Reshaping an antibody interface against a Leptotrichia acetyltransferase

The site on this GCN5-related N-acetyltransferase from Leptotrichia mixes greasy side chains with lysines and arginines, mostly along β-strands. A binder has to cover the nonpolar patches without leaving nearby charges stranded. All structures and binding outcomes here are computed predictions, not measurements.

Target sequence: MKGIYSIFCEKEFIGIIQKIRKERDNIHIGRFLINPELTGRGLGKRALIEFINLIFQDEDVNSITLNVFDYNAGAKKLYEKVGFKVVNVTENPMKKYMMIMKKGEK

Starting antibody Fv: VH: EVKLVESGPELKKPGETVKISCKASGFTSTVYEMNWVKQAPGKGLKWMGWIETMYGIITYADDFKGRFAFSLETSASTAYLQINNLKNEDTATYFCARLELVFGPNYYWGQGTTLTVSS VL: DIVMTQAPATLSVTPGDRVSLSCRASQSVYDGLYWYQQKSHESPRLLLKYTDELVSGIPSRFSGSGSGSDFTLTINSVEPEDVGMYYCQNDDEEGSTFGGGTKLEIK

Folding the sequences together gives this model.
Amino acid sequence: MKGIYSIFCEKEFIGIIQKIRKERDNIHIGRFLINPELTGRGLGKRALIEFINLIFQDEDVNSITLNVFDYNAGAKKLYEKVGFKVVNVTENPMKKYMMIMKKGEK
Amino acid sequence: EVKLVESGPELKKPGETVKISCKASGFTSTVYEMNWVKQAPGKGLKWMGWIETMYGIITYADDFKGRFAFSLETSASTAYLQINNLKNEDTATYFCARLELVFGPNYYWGQGTTLTVSS
Amino acid sequence: DIVMTQAPATLSVTPGDRVSLSCRASQSVYDGLYWYQQKSHESPRLLLKYTDELVSGIPSRFSGSGSGSDFTLTINSVEPEDVGMYYCQNDDEEGSTFGGGTKLEIK
């Protein structure tokens, strides 16, 4: 299962999320965009948690990675709350955090 | 019907400014990136960058940092490409493109806007 | 930035031939690999998404394969209507890059 997915809440489109298999055991979340009019209502967090759970149903997958730019502090806080940890920081051209969640870590 | 319709052909002189529009209709997703792509006569497709709707963040490809500006008018479902201080090498067809995931999933392209810059 | 290199630049074939077009990336490209056809004076048309997934309405003679940095578009039996330019594209959360294209022509 690969590609860009639509996110719905009660038949309402709220955003998109992208699944990229980088390795047999790793899924990278690429695009994760939520309608800005709907931010702050917990919908992004709920959608992300459900998507993570679906990804980890694959017995081959042991980790999920993503990137977040420094300007997006709200997303970084969300990723930390759901269990992602920073594993690398790049500064050029813009400051970007690489984050990982390993299966079974709480 | 999902479609992108670009503004008509432009004939300009060096030093002038052009603003090309791309109007979207029929799309379900209100969260997207609008891409701009340049194709000089007889040449390949060259990604210029995009503007995304969540934060309004613009990414320019390296060759398009400077005289090029992207913008959105979300109330009109329209994206814009502005090129300042036009040069002869700006002569090209300019496409807008964006993804639709729900009704007729595809990468949709405008028909292209032909820009001719000559003295 | 990722550089996408396509080969050959031009491919002259006879109808019915099986042909393969190469797209090579300067670094690993995963699921964000797309293939387009562009006929003269037209907008590009998406043929394949995610390396090997055929877009609805595209003839089954088109197929894609590859992984990592090396990808192939195959046309199993070329038809005269397949004349045009073919582009690969890498597309991910940081942006997009097109290859230089392969011109397909009939002898």
């Amino acid at each position: 299962m690969k590609g860009i997915y639509s996110i719905f809440c009660e038949k309402e489109f709220i955003g998109i999320i992208q699944k990229i298999r980088k390795e047999r055991d790793n899924i990278h979340i690429g695009r994760f965009l939520i309608n800005p009019e709907l931010t702050g209502r917990g919908l992004g967090k709920r959608a992300l948690i459900e998507f993570i759970n679906l990804i980890f149903q694959d017995e081959d997958v042991n980790s999920i990675t993503l990137n977040v730019f420094d300007y997006n502090a709200g997303a970084k806080k969300l990723y930390e709350k759901v269990g992602f940890k920073v594993v690398n920081v790049t500064e050029n051209p813009m400051k970007k955090y690489m984050m990982i969640m390993k299966k079974g870590e709480k | 019907e999902v479609k992108l319709v670009e503004s008509g052909p432009e004939l300009k002189k060096p030093g002038e400014t052009v603003k090309i529009s791309c109007k979207a209709s029929g799309f379900t997703s209100t969260v997207y990136e609008m891409n701009w792509v340049k194709q000089a006569p007889g040449k390949g497709l060259k990604w210029m960058g995009w503007i995304e709707t969540m934060y309004g963040i613009i990414t320019y490809a390296d060759d398009f940092k400077g005289r090029f500006a992207f913008s959105l008018e979300t109330s009109a479902s329209t994206a814009y490409l502005q090129i300042n201080n036009l040069k002869n090498e700006d002569t090209a067809t300019y496409f807008c493109a964006r993804l639709e995931l729900v009704f007729g999933p595809n990468y949709y392209w405008g028909q292209g806007t032909t820009l001719t810059v000559s003295s | 930035d990722i550089v996408m290199t396509q080969a050959p630049a031009t491919l002259s074939v006879t109808p019915g031939d099986r042909v393969s077009l190469s797209c090579r990336a300067s670094q690993s490209v995963y699921d964000g690999l797309y293939w387009y056809q562009q006929k003269s004076h037209e907008s590009p048309r998406l043929l394949l998404k995610y390396t090997d997934e055929l877009v609805s309405g595209i003839p089954s003679r088109f197929s894609g394969s590859g992984s990592g940095s090396d990808f192939t578009l195959t046309i199993n039996s070329v038809e005269p209507e397949d004349v045009g330019m073919y582009y690969c594209q890498n597309d991910d959360e940081e942006g997009s890059t097109f290859g230089g294209g392969t011109k397909l022509e009939i002898k």

Residues are numbered sequentially along each chain. H: and L: mark the binder's heavy and light chains, and unprefixed residues belong to the target. Each step mutates the working design, the best so far, and is compared with it.

Step 1 puts valine in place of H:Glu33 and phenylalanine in place of H:Tyr55. Predicted affinity is far lower. The glutamate forms a salt bridge with Arg31 and the tyrosine hydrogen-bonds to Asn72. Neither new side chain can do the same, and no reliable pose emerges.

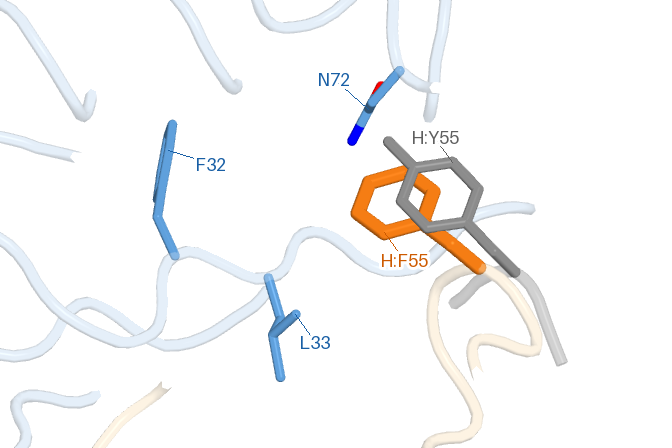
Phenylalanine in place of H:Tyr55 near Phe32, Leu33 and Asn72, with the old side chain gray, the new one orange and target residues blue. These views use one predicted model apiece and draw its polar contacts as dashes; a bond that most other predictions lack is treated as absent in the text.

Step 2 tries proline in place of H:Tyr55 and isoleucine in place of H:Val102. My guess from the model is that binding weakens greatly. The original residues touch Asn72 and Phe8, respectively. Proline may distort CDR-H2, but the variant cannot be placed well enough to tell.

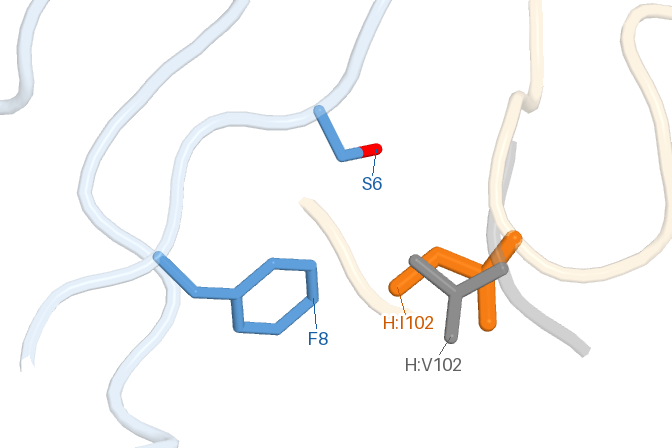
Isoleucine in place of H:Val102, with Ser6 and Phe8.

In step 3, glutamine in place of H:Met54, proline in place of H:Leu101 and glycine in place of L:Asp91 are predicted to be very unfavorable. The pose is again uncertain. The mutations remove side chains that cover Leu33, Ile34, Ile4 and Ile16, along with a salt bridge to Arg31.

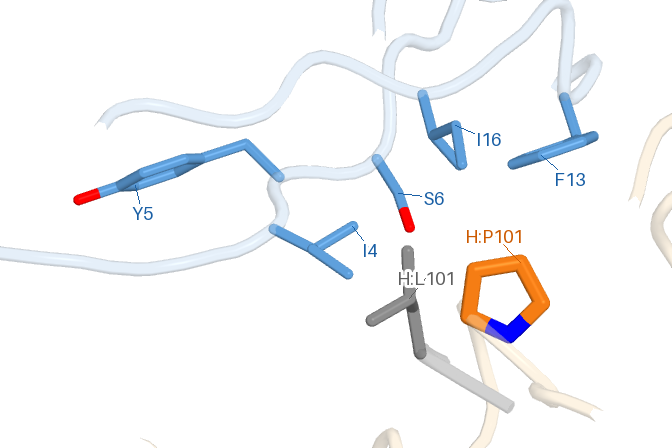
Proline in place of H:Leu101, with Ile4, Phe13 and Ile16.

Step 4 has leucine in place of H:Glu33, aspartate in place of H:Leu99 and aspartate in place of L:Tyr30. Predicted affinity decreases sharply, with no trustworthy pose. Arg31 loses an acidic partner while charges replace residues lying against Ile4 and Ile20, plausibly a mismatch in both directions. The starting sequence remains the working design.

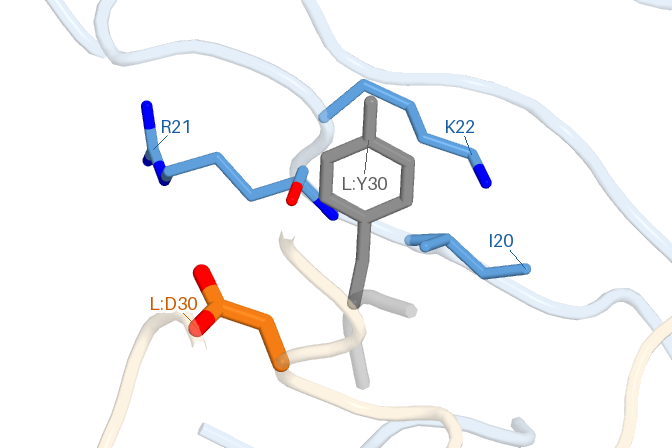
Aspartate in place of L:Tyr30, with Ile20, Arg21 and Lys22.

Step 5 puts alanine in place of H:Val31 and leucine in place of L:Gly32. Predicted affinity is higher, and both mutations carry forward. Alanine keeps Phe13 and Leu33 and trades Asn35 for Ile34. Leucine reaches Ile20, which glycine did not hold. That nonpolar contact may help offset the hydrogen bonds lost from H:Tyr55 to Asn72 and from L:Asp31 to the Arg21 backbone.

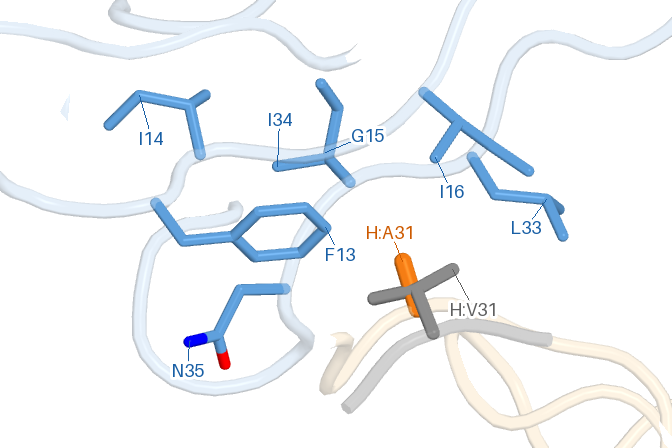
Alanine in place of H:Val31, with Phe13, Leu33, Ile34 and Asn35.

Step 6 tries serine in place of H:Thr53, phenylalanine in place of H:Met54 and glycine in place of H:Phe103. I expect stronger binding, and this becomes the working design. The pose shifts. Where methionine met Leu33, Ile34 and Thr39, the ring spans Phe13 and the stretch from Leu33 to Pro36. H:Tyr55 now rests on Pro36 and hydrogen-bonds to the Ile34 backbone, although CDR-H1 loses some contacts. The serine and glycine contribute little directly and may simply make room.

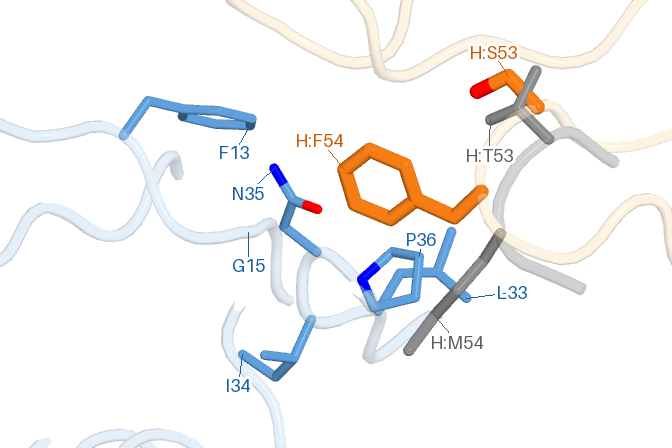
Phenylalanine in place of H:Met54 and serine in place of H:Thr53 near Phe13, Leu33 and Pro36, with the old binder laid onto the new pose.

In step 7, glycine in place of H:Pro105 and phenylalanine in place of L:Tyr50 are predicted to be favorable, and both are kept. The former loosens its hold on Ile4 and the latter on Lys2 and Gly3, while L:Tyr30 gains contact with Ile20. These contacts do not readily explain the improvement.

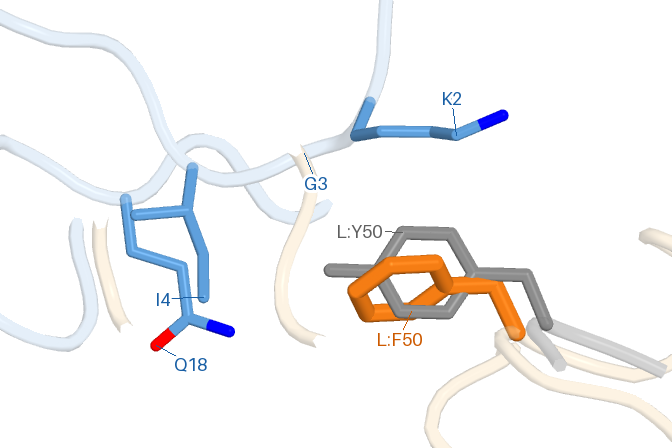
Phenylalanine in place of L:Tyr50, with Lys2, Gly3, Ile4 and Gln18.

Step 8 has tyrosine in place of H:Glu33 and methionine in place of H:Phe54. Predicted affinity is roughly maintained, and the working design stands. Tyrosine exchanges the Arg31 salt bridge for a hydrogen bond, and methionine covers Leu33 through Pro36 as the ring does. Both seem adequate substitutes, unless their effects cancel.

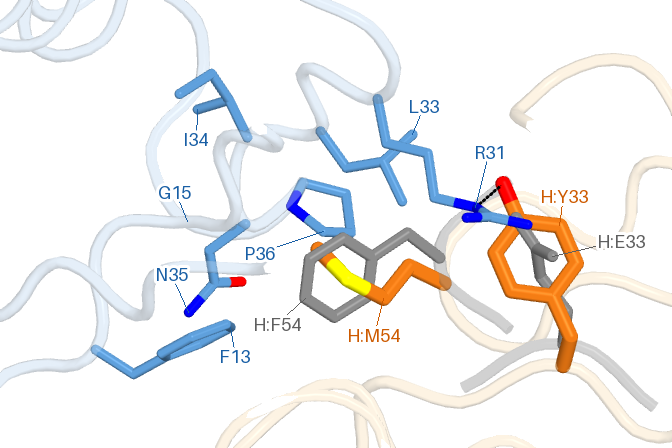
Methionine in place of H:Phe54 and tyrosine in place of H:Glu33, with Arg31, Leu33 and Pro36.

Step 9 puts tryptophan in place of H:Phe54, tyrosine in place of L:Asp91 and glutamine in place of L:Glu94. Predicted affinity is much lower. Tryptophan extends to Phe13 and Gly15, but tyrosine only grazes Arg31, and glutamine holds Lys96 with a neutral hydrogen bond. The lost salt bridges probably outweigh the added packing.

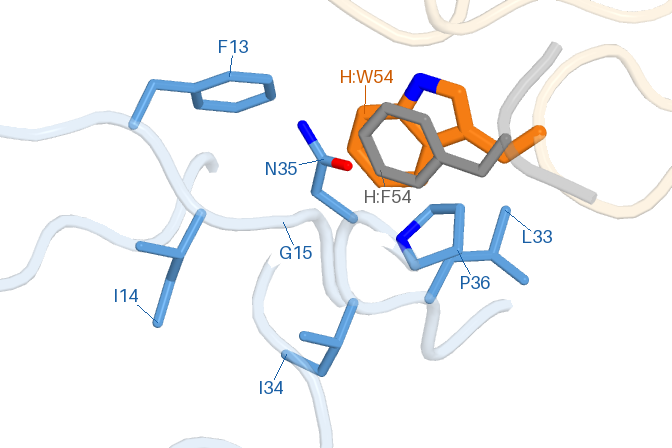
Tryptophan in place of H:Phe54, with Phe13, Gly15, Leu33 and Pro36.

Step 10 tries lysine in place of H:Tyr55 and arginine in place of L:Glu93. The model suggests weaker binding. Lysine lets go of Ile34 and Pro36. Arginine loses the hydrogen bond to His28 and sets a positive charge against Arg31, a likely source of repulsion. The L:Asp92 backbone also loses its bond to Arg31.

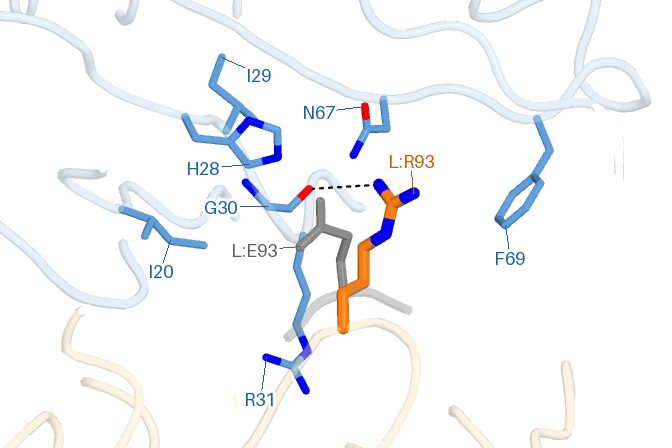
Arginine in place of L:Glu93, with His28, Gly30 and Arg31.

In step 11, leucine in place of H:Phe54 and tryptophan in place of H:Leu99 are computed to be strongly unfavorable. Leucine retains only Pro36 from the stretch that phenylalanine covers, so being nonpolar may not suffice without reach. Tryptophan gains Ile4 and the H:Gly103 backbone bonds to Ser6, without rescuing the variant.

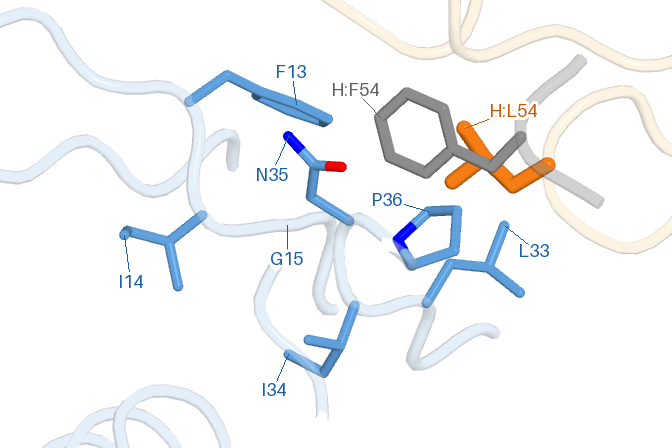
Leucine in place of H:Phe54, with Leu33, Ile34, Asn35 and Pro36.

Step 12 has asparagine in place of both H:Glu52 and H:Phe54. Predicted affinity decreases. H:52 only brushes Leu33 either way, whereas the short, polar side chain at H:54 keeps Leu33 but leaves Ile34 through Pro36. Lost coverage is the likelier cause.

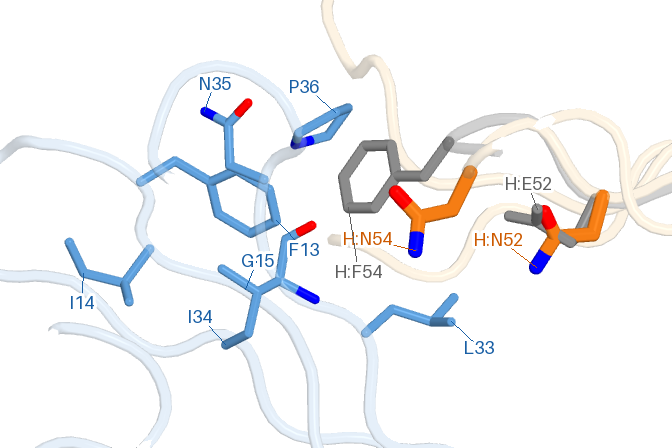
Asparagines in place of H:Phe54 and H:Glu52, with Leu33, Ile34 and Pro36.

Step 13 puts phenylalanine in place of H:Leu99 and glutamate in place of L:Asp91. Predicted affinity is lower. Phenylalanine finds no lasting contact, and glutamate preserves the Arg31 salt bridge. Some packing appears elsewhere, but H:Val102 leaves Phe13, and the hydrogen bonds from H:Tyr55 to Ile34 and L:Asp92 to Arg31 disappear. The larger side chains may disturb the fit.

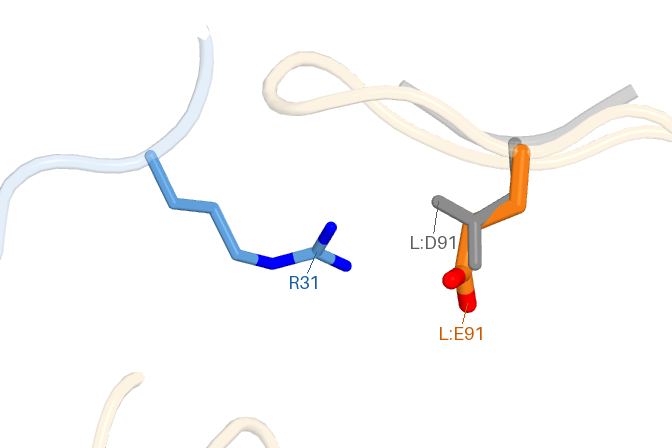
Glutamate in place of L:Asp91, with Arg31.

Step 14 tries phenylalanine in place of H:Gly104 and tryptophan in place of L:Tyr30. My prediction is that binding weakens. H:104 stays clear of the target, and tryptophan meets Ile20 and Lys22 just as tyrosine does. The contacts leave the decline unexplained.

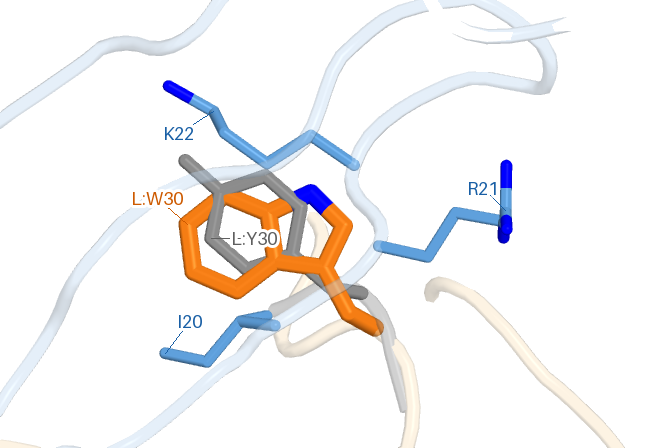
Tryptophan in place of L:Tyr30, with Ile20, Arg21 and Lys22.

In step 15, arginine in place of H:Gly104 and alanine in place of L:Leu32 are predicted to be highly unfavorable. This is despite new hydrogen bonds from the arginine to the Lys2 backbone and from L:Glu93 to Asn67. Alanine still touches Ile20 but offers less surface. CDR-H3 may also need the flexibility of glycine, which would fit step 14.

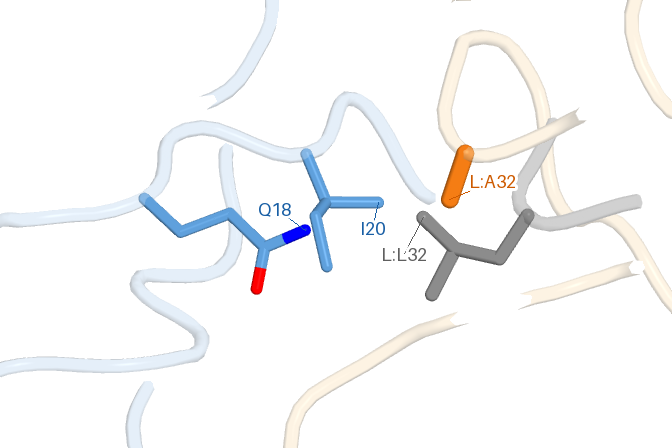
Alanine in place of L:Leu32, with Gln18 and Ile20.

Step 16 has phenylalanine in place of both H:Tyr55 and L:Tyr30. Predicted affinity decreases. The rings keep their packing on Pro36 and on Ile20 and Lys22, respectively. The visible loss, and a plausible cause, is the hydrogen bond from H:55 to the Ile34 backbone.

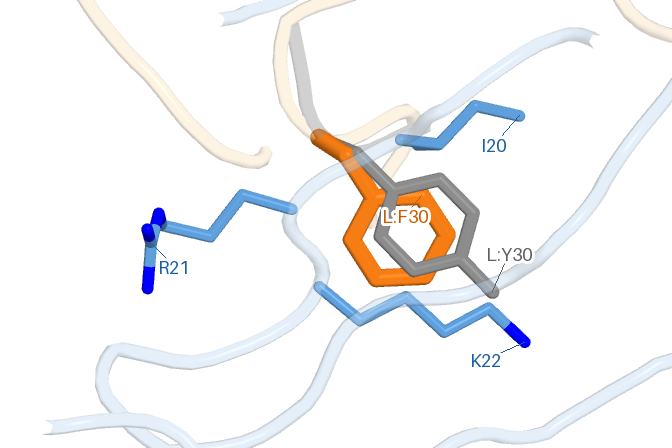
Phenylalanine in place of L:Tyr30, with Ile20, Arg21 and Lys22.

Step 17 puts isoleucine in place of both H:Leu99 and H:Leu101, and threonine in place of L:Asp92. Predicted affinity is far lower. H:101 still covers Ile4 and Ile16, but H:99 loses its faint touch on Arg31, and the hydrogen bonds from L:92 to Arg31 and H:Tyr55 to Ile34 are gone. Branching close to the backbone may reshape the loops.

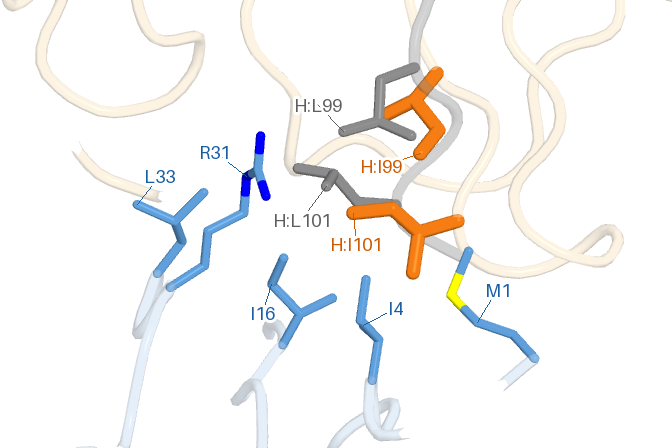
Isoleucines in place of H:Leu101 and H:Leu99, with Ile4, Ile16 and Arg31.

Step 18 tries methionine in place of H:Gly105 and phenylalanine in place of L:Tyr30. I expect weaker binding. Methionine sits more firmly on Ile4, while phenylalanine keeps Lys22 but slips off Ile20. As in step 7, closer contact between H:105 and Ile4 accompanies the poorer prediction, though neither step isolates it.

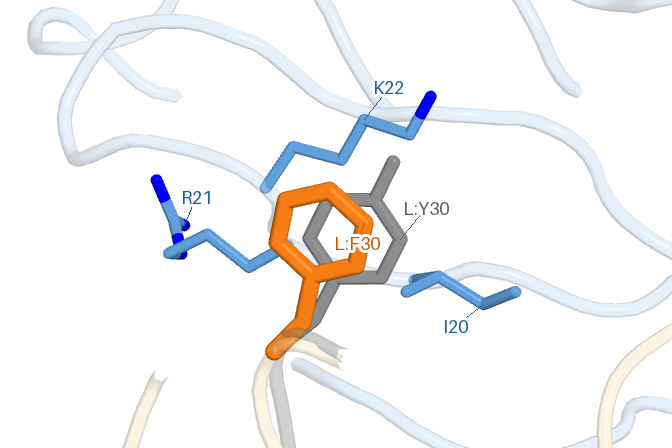
Phenylalanine in place of L:Tyr30, with Ile20, Arg21 and Lys22.

The best design overall comes from step 7 and carries the mutations of steps 5, 6 and 7. It is predicted to bind far better than the start, with moderate confidence in the modelled interface.

Final Fv: VH: EVKLVESGPELKKPGETVKISCKASGFTSTAYEMNWVKQAPGKGLKWMGWIESFYGIITYADDFKGRFAFSLETSASTAYLQINNLKNEDTATYFCARLELVGGGNYYWGQGTTLTVSS VL: DIVMTQAPATLSVTPGDRVSLSCRASQSVYDLLYWYQQKSHESPRLLLKFTDELVSGIPSRFSGSGSGSDFTLTINSVEPEDVGMYYCQNDDEEGSTFGGGTKLEIK

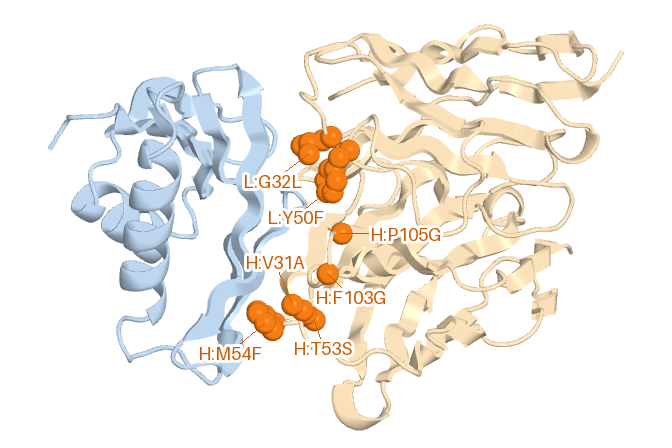
The final complex, with the target pale blue, the binder pale orange and side chains that differ from the start as orange spheres.

Because every step combines mutations, preferences at single positions remain inferences. The predictions favor an acidic cluster around the target's basic residues: L:Asp91 and H:Glu33 pair with Arg31, L:Glu94 pairs with Lys96, and L:Glu93 and the L:Asp92 backbone hydrogen-bond to His28 and Arg31. At H:33, a tyrosine that hydrogen-bonds to Arg31 appears tolerable.

They also favor shaped nonpolar coverage. That means phenylalanine, or perhaps methionine, at H:54 across Leu33 to Pro36, with H:Tyr55 bonding to the Ile34 backbone. H:Leu101 covers Ile4 and Ile16, H:Ala31 and H:Val102 meet Phe13, and L:Tyr30 and L:Leu32 cover Ile20.

The predictions argue against neutralizing or reversing the light-chain acids, shortening H:54, removing the H:55 hydroxyl, replacing H:Leu99, or adding bulk at the glycines H:104 and H:105.